Biochemist: A leucine sits on a short helical stretch of this site, with a glycine on either side. The target is a cytoplasmic protein from Bacillales: MSTDTLERLYQLIAEKLVEIIPDEWKKIYLYAEILSDSRTIYFYYESQTLNRLVYSHNIPETYEVEESIYNDMLSELGQYFDALHAESKKISLEDWSSLTMYLDNTGKFSIDFDYKGKYKLGLGLQKVVWKYEVLGIYPSDEYYQKKLDDYLKNQEHN

The starting minibinder is: MEFDFDSDDLDIDALPKAEGFKELSEEEQEALIRLLNAAQESASDRRELYDIRKKLAELAKESDNPFLKRVVKQFLRQYRGFEIFR

Predicted starting complex, target first:
Amino acid sequence: MSTDTLERLYQLIAEKLVEIIPDEWKKIYLYAEILSDSRTIYFYYESQTLNRLVYSHNIPETYEVEESIYNDMLSELGQYFDALHAESKKISLEDWSSLTMYLDNTGKFSIDFDYKGKYKLGLGLQKVVWKYEVLGIYPSDEYYQKKLDDYLKNQEHN
Amino acid sequence: MEFDFDSDDLDIDALPKAEGFKELSEEEQEALIRLLNAAQESASDRRELYDIRKKLAELAKESDNPFLKRVVKQFLRQYRGFEIFR
Repeated sequence: MSTDTLERLYQLIAEKLVEIIPDEWKKIYLYAEILSDSRTIYFYYESQTLNRLVYSHNIPETYEVEESIYNDMLSELGQYFDALHAESKKISLEDWSSLTMYLDNTGKFSIDFDYKGKYKLGLGLQKVVWKYEVLGIYPSDEYYQKKLDDYLKNQEHN
Repeated sequence: MEFDFDSDDLDIDALPKAEGFKELSEEEQEALIRLLNAAQESASDRRELYDIRKKLAELAKESDNPFLKRVVKQFLRQYRGFEIFR
């Protein structure tokens, strides 16, 4: 019964992502973080027309989409993740703080939940770590290169 | 040196080397770097980061300099999906 609600939310999320992306895509990589007083959501997708990864928050500038329209759609997507988090707590799933969602253009998806508090790295380093681990992208600036290298070294020894 | 405004992330280390940055007044240079560094160092405190975003937006609104406005726009763009609730 409650798992049916989760499945419906996953479907709403997928449908909203299709609506947000004004392009043909092969795969979406999404980060969502739901904390008691904040929310962070972004994604990258493999654009078929541009033949590269596109950062979701560059959509308005990349495709000449009105910023307010994009922000409204992103807010609606965020509300689905708020509901997903609330439903997870309601059905006794562990209280996750963030997730990574993978969705391909055949409708196949998977979700990796984080219970270890990766959000505590802060929005900057967390995104750098996520881009490296999920997308294989190494940061171009020296500040985050050093921070990432230190993070990876600590992971190997701990 | 041309600053990369197309990147999905702002490269603060490259900023002082850009010709557009060097043409800012010393006060604008100091304010921009101070706020961007504060955002970078305060990222684990989401409320503080939110407040720094507002200060950057105010700096850009008050400046007549297109380079400064464009740097701030790139920074703010990175955080479109970030919201604070009470």

How do they meet?

Structural biologist: Every structure and outcome here is computed, with binding judged from predicted interfaces rather than measured. That leucine, target Leu123, touches binder Arg46, Leu49, Tyr79 and Phe82. Binder residues 81 to 85 pair with the target's backbone at Ile41, Arg39 and Asp37. Each candidate is compared with the parent, the best design so far.

Biochemist: What does Phe82Glu/Glu83Tyr do to the binder?

Structural biologist: It is expected to bind about as well as the parent, which stays. Glu82 only grazes target Leu123, where the phenylalanine packed. Tyr83 trades a salt bridge with target Arg39 for packing but keeps their backbone hydrogen bond, which may matter more.

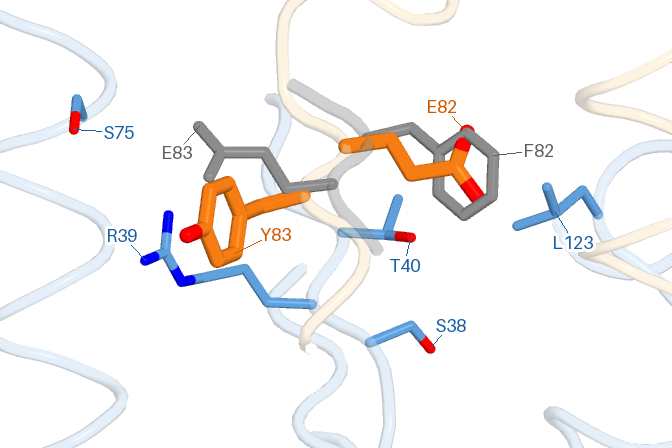
Phe82Glu/Glu83Tyr near target Arg39, Thr40 and Leu123, with old side chains gray, new ones orange and target residues blue. These views use one predicted model apiece and draw its polar contacts as dashes; the text goes by what most predictions agree on, which may be fewer bonds.

Biochemist: And Arg77Tyr/Phe85Asn?

Structural biologist: That is expected to be a much weaker binder, so it is dropped. Tyr77 gives up arginine's hydrogen bond to target Asn58 and bonds to target Glu61 and Glu67, while binder Arg80 loses its Glu61 salt bridge. Asn85 keeps its backbone bond but loses the ring's packing on target residues 37 to 39. Either swap could be responsible.

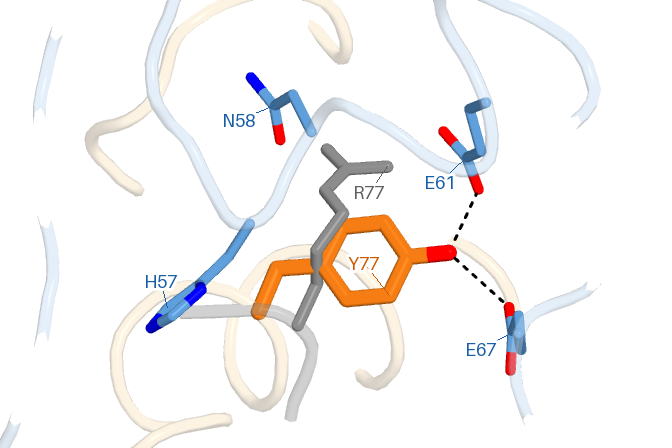
Arg77Tyr with target His57, Asn58, Glu61 and Glu67.

Biochemist: What about Gln40Asn/Arg80His/Ile84Leu/Phe85Met?

Structural biologist: We expect a weaker binder, and the parent stands. Histidine, shorter and mostly neutral, loses Arg80's salt bridges to target Glu61 and Glu67. Asn40 adds hydrogen bonds to target Tyr143 and Tyr144, Met85 keeps part of the old packing, and Leu84 stays peripheral. Four simultaneous swaps leave the cause open.

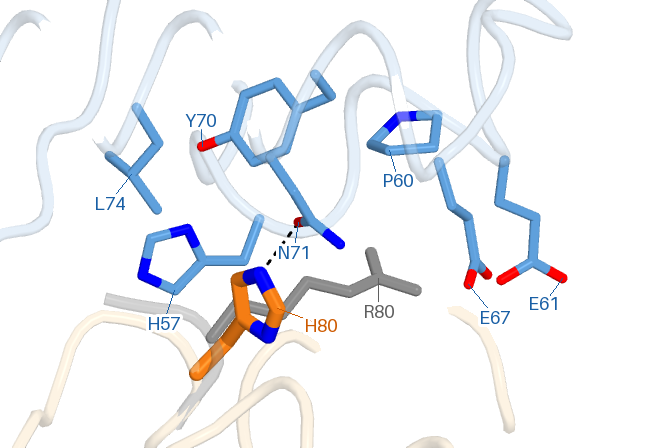
Arg80His with target His57, Glu61, Glu67 and Asn71.

Biochemist: How does Ala43Gly/Leu49Val/Arg77Met/Phe85Ser fare?

Structural biologist: Predicted binding is essentially unchanged, so nothing carries forward. Gly43 keeps its backbone bond to target Leu123, and Val49 still packs there. Met77 exchanges the target Asn58 bond for packing on Glu61, and Ser85 retains its backbone bond to target Asp37. Neither the arginine nor the ring seems indispensable.

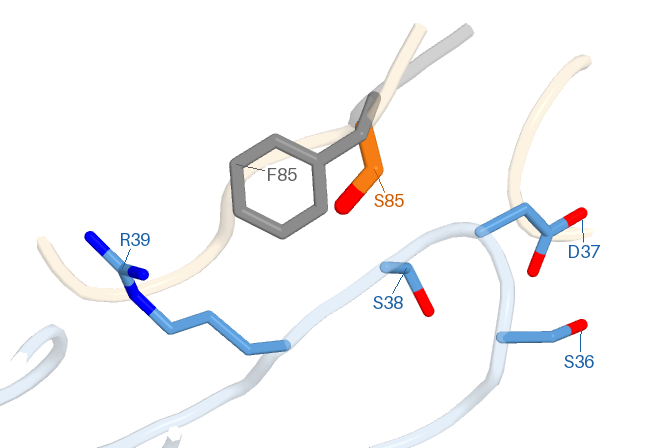
Phe85Ser beside target Asp37, Ser38 and Arg39.

Biochemist: Asp13Ser/Asp45Lys removes two acids. What follows?

Structural biologist: It is expected to be neither stronger nor weaker, and the parent remains. Ser13 removes a negative charge beside target Asp141 and Glu142 but loses a hydrogen bond to the latter's backbone. Binder Asp11 now approaches Asp141, perhaps restoring the repulsion. Position 45 makes no lasting contact either way.

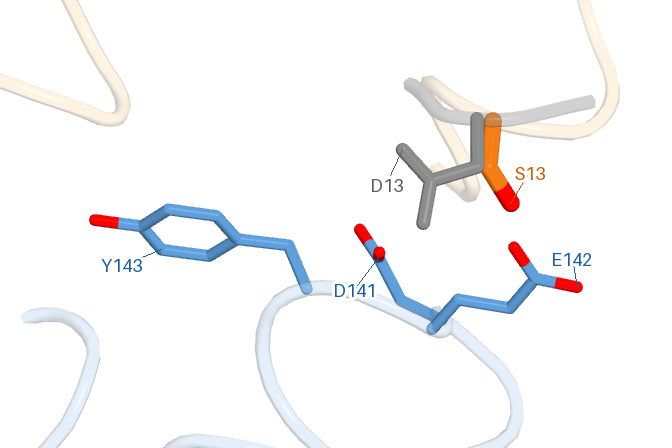
Asp13Ser near target Asp141, Glu142 and Tyr143.

Biochemist: What happens with Gly81Asn/Phe85Tyr?

Structural biologist: A far weaker binder is expected, and it is set aside. Asn81 packs on target Leu74 but loses glycine's backbone bonds to target Ile41 and His57. Tyr85 bonds to target Arg39 while losing the backbone link to Asp37. Both ends of the pairing come undone, possibly because position 81 has no room for a side chain.

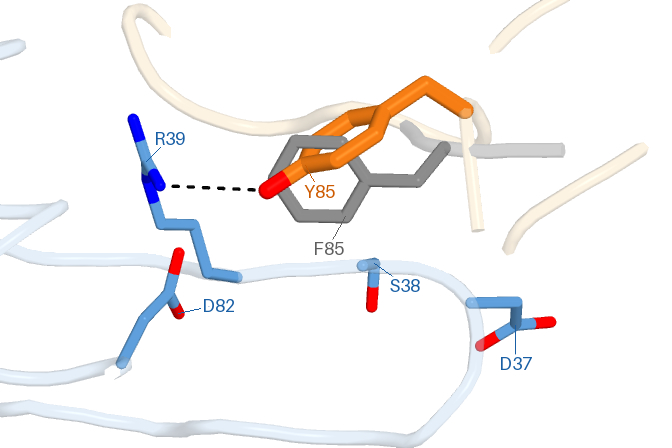
Phe85Tyr near target Asp37, Ser38 and Arg39.

Biochemist: And Gln40Ser/Ala43Gly?

Structural biologist: This candidate is expected to match the parent without replacing it. Ser40 packs on target Tyr143, as glutamine did. Gly43 loses its hold on target Gly122 and Leu123, but binder Ser44 and Arg46 gain packing on target Lys120 and Ser38, which may compensate.

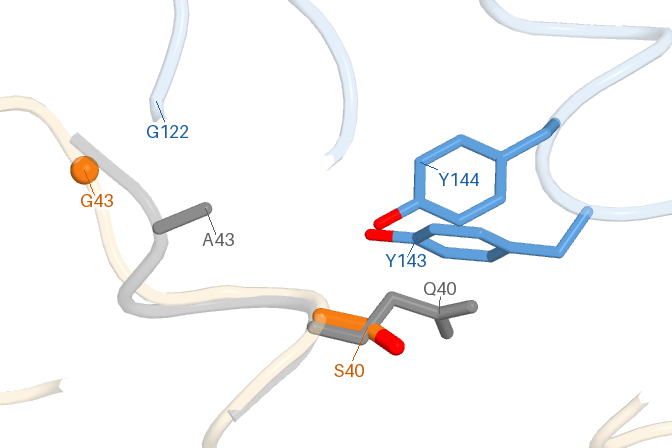
Gln40Ser/Ala43Gly near target Gly122, Tyr143 and Tyr144, with the old binder laid onto the new pose.

Biochemist: What about Asp13Ser/Gln78Glu?

Structural biologist: It is expected to be a stronger binder and becomes the parent. Glu78 keeps its backbone bond to target Tyr55 and adds a salt bridge with target Lys127. Ser13 now hydrogen-bonds to target Asp141 and Glu142 without aspartate's repulsion. Since Asp13Ser brought no gain alongside Asp45Lys, Glu78 or the combination probably matters.

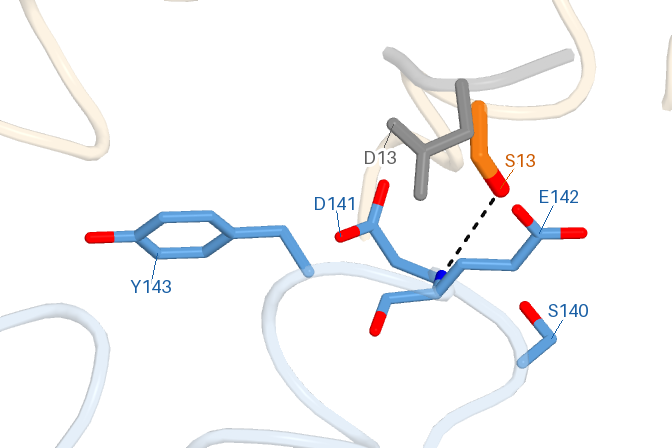
Asp13Ser beside target Ser140, Asp141 and Glu142.

Biochemist: How does that parent take Asp9Pro/Asp11His/Arg80Ala/Glu83Gln?

Structural biologist: The result is expected to be a much weaker binder and is discarded. Pro9 loses the salt bridge to target Lys131, and His11 leaves target Ser140 and Asp141 for Tyr143. Ala80 loses the bridges to target Glu61 and Glu67, though binder Arg77 takes them up. Gln83 still holds target Arg39. No single loss can be blamed.

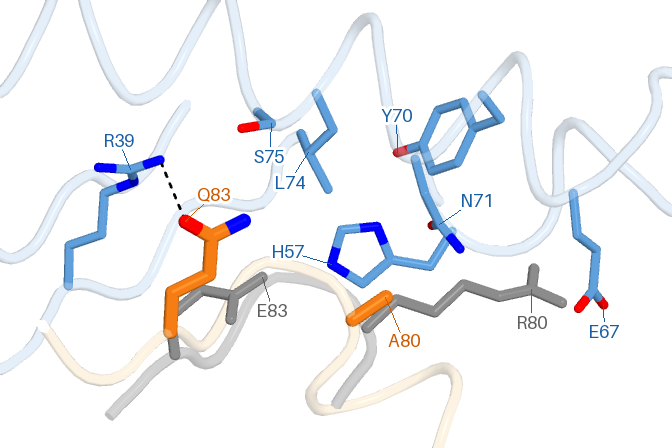
Arg80Ala/Glu83Gln with target Arg39, His57, Glu67 and Tyr70.

Biochemist: And Gln40Ser/Ser44Asn?

Structural biologist: We expect weaker binding, so the parent holds. Here Gln40 bonds to target Asp141 and packs on Tyr143 and Tyr144, whereas the shorter serine engages only Tyr144. Asn44 gains packing on target Lys120. Serine may cost more now because Gln40 does more in this parent.

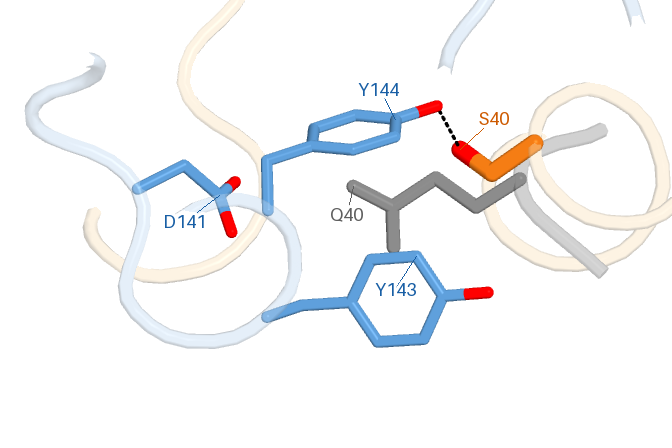
Gln40Ser with target Asp141, Tyr143 and Tyr144.

Biochemist: What does Met1Gln/Ala43Gly give?

Structural biologist: It is expected to be a stronger binder, and both swaps carry forward. Position 1 has no lasting target contact, and Gly43 loses the backbone bond to target Leu123. Elsewhere, binder Glu41 gains packing on target Tyr143, and Glu83 regains its bridge to target Arg39. The swapped residues' own contacts don't explain the gain.

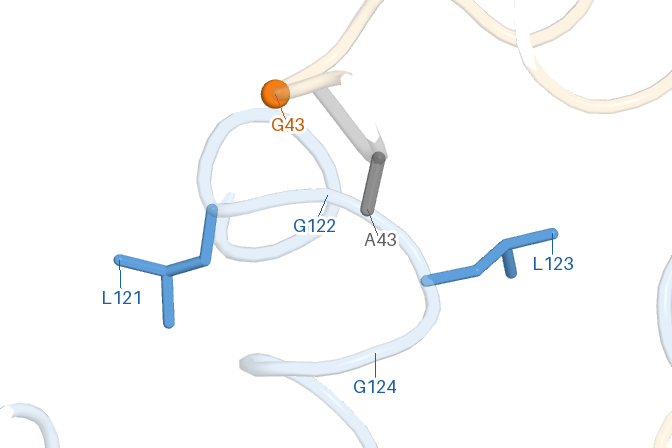
Ala43Gly beside target Leu121, Gly122 and Leu123.

Biochemist: How about Gln40Ser/Glu41Ala?

Structural biologist: A weaker binder is expected, leaving the parent in place. Ser40 still touches both target tyrosines, 143 and 144, but loses the bond to Asp141. Ala41 scarcely reaches Tyr143, where glutamate packed. Longer side chains seem to suit this patch.

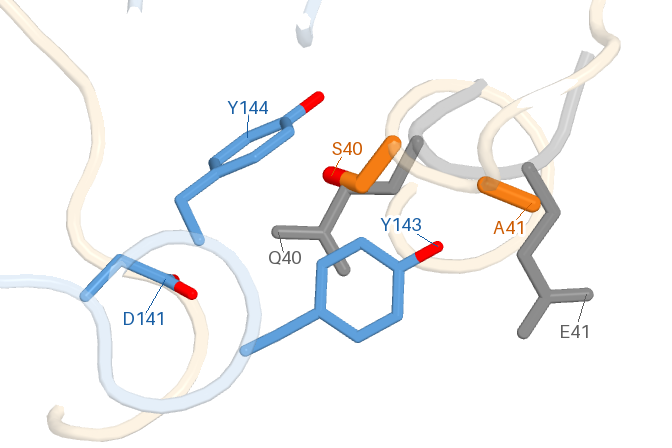
Gln40Ser/Glu41Ala with target Asp141, Tyr143 and Tyr144.

Biochemist: And Lys73Glu/Arg77Tyr?

Structural biologist: That is expected to be a far weaker binder and goes no further. Tyr77 leaves target Asn58 for Glu61, and Glu73 loses lysine's faint contact with that same glutamate. Removing two positive charges near an acid may hurt. Methionine at 77 was tolerated, though, so the bulky ring is also suspect.

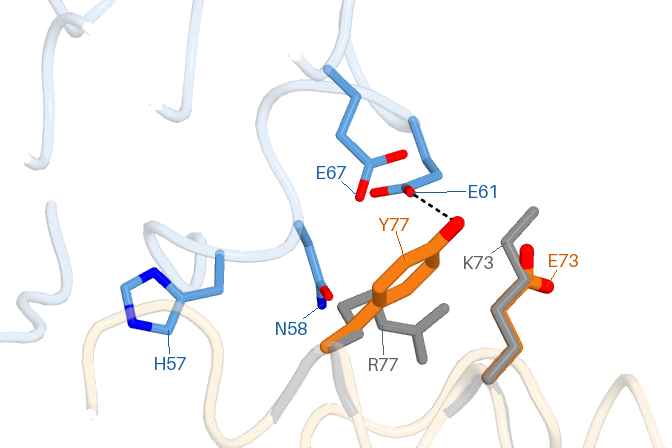
Lys73Glu/Arg77Tyr near target His57, Asn58, Glu61 and Glu67.

Biochemist: What comes of Asp9Glu/Ile84Leu?

Structural biologist: We expect a stronger binder, which takes over as parent. Glu9 loses the salt bridge to target Lys131, and Leu84, like isoleucine, only brushes target Asp37 and Ser38. Binder Asp6 gains a backbone bond to target Asn58, and binder Arg77 packs on His57. Any benefit looks indirect.

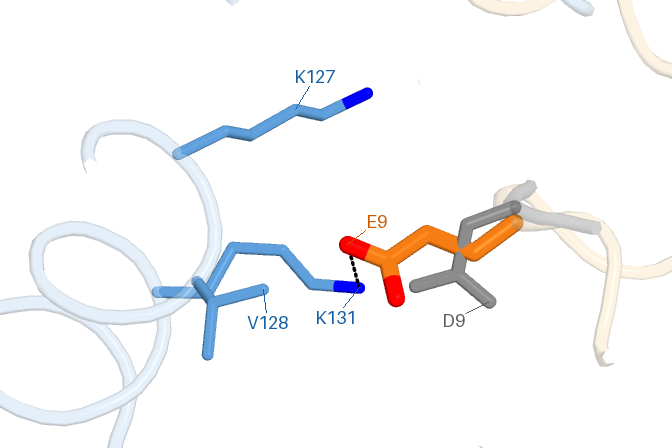
Asp9Glu near target Lys127, Val128 and Lys131.

Biochemist: And Glu19Ser/Ser44Glu/Leu49Phe/Phe85Leu?

Structural biologist: This is expected to be a stronger binder and becomes the parent. Phe49 puts a larger hydrophobic side chain against target Leu123, where binder Tyr79 also regains packing. Glu44 rests on target Lys120, a suitable charge partner, although no salt bridge appears. Leu85 keeps the backbone bond to target Asp37, and position 19 stays off the interface. Better burial of Leu123 is plausible, but no swap is isolated.

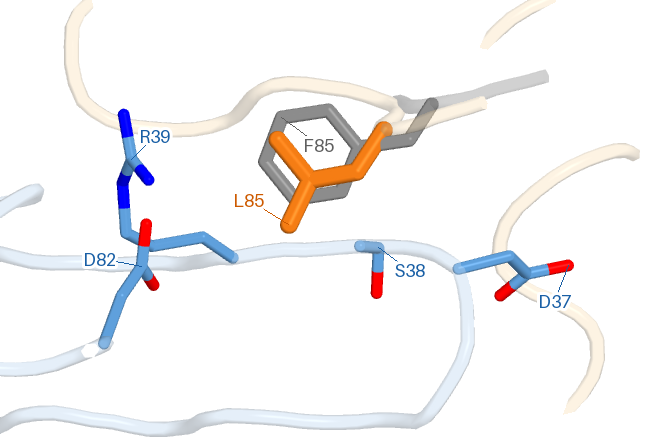
Phe85Leu beside target Asp37, Ser38 and Arg39.

Biochemist: What about Arg46His/Arg80Leu?

Structural biologist: It is expected to bind about equally well, so the parent stays. His46 loses the bridge to target Glu33 but bonds to target Asp37 and Ser38. Leu80 replaces its salt bridges with wider packing, on target His57, Tyr70, Asn71 and Leu74, while binder Lys73 bridges to Glu61. Hydrophobic contact can apparently stand in for charge here.

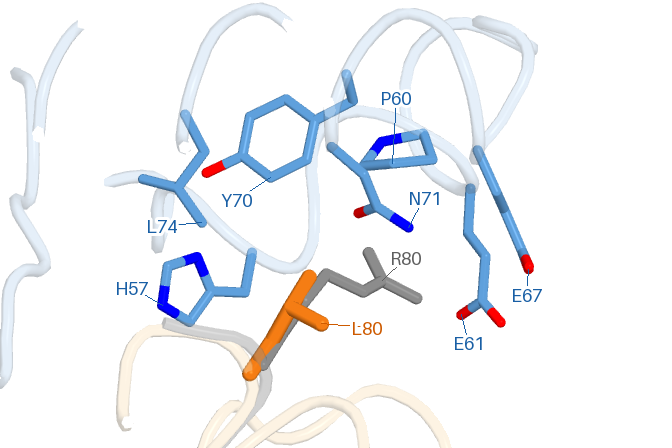
Arg80Leu with target His57, Tyr70, Asn71 and Leu74.

Biochemist: Which design is best overall?

Structural biologist: The parent that last gained Glu19Ser/Ser44Glu/Leu49Phe/Phe85Leu. It also carries Met1Gln/Asp9Glu/Asp13Ser/Ala43Gly/Gln78Glu/Ile84Leu and is expected to be a far stronger binder than the start: QEFDFDSDELDISALPKASGFKELSEEEQEALIRLLNAAQESGEDRREFYDIRKKLAELAKESDNPFLKRVVKQFLREYRGFELLR

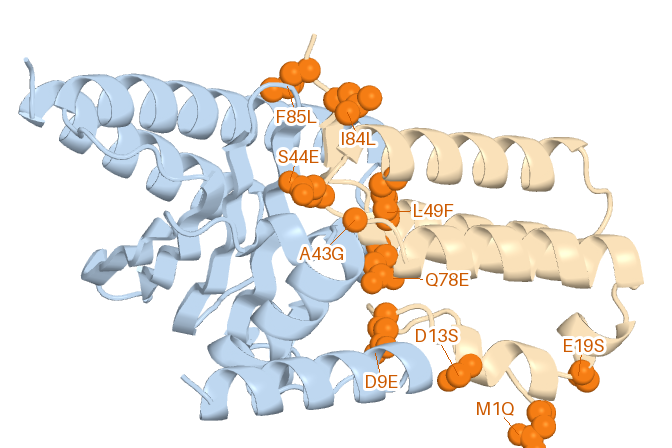
The whole final complex, target pale blue and binder pale orange, with side chains that differ from the start as orange spheres.

Biochemist: So what does this target want?

Structural biologist: The predictions favor backbone pairing through binder positions 81, 83 and 85, with glycine at 81 and some freedom at the other two. They favor hydrophobic cover for target Leu123, notably from binder Phe49 and Tyr79, and an acid at 78 facing target Lys127. Near target Asp141 and its neighboring tyrosines, they favor a neutral Ser13 and the long side chains of Gln40 and Glu41. Binder position 80 suits arginine for the target's glutamates, or leucine for the hydrophobic surface nearby. Although the swaps always came in groups, the predictions argue against tyrosine at 77, asparagine at 81, histidine or alanine at 80, and shortening Gln40 once it reaches target Asp141.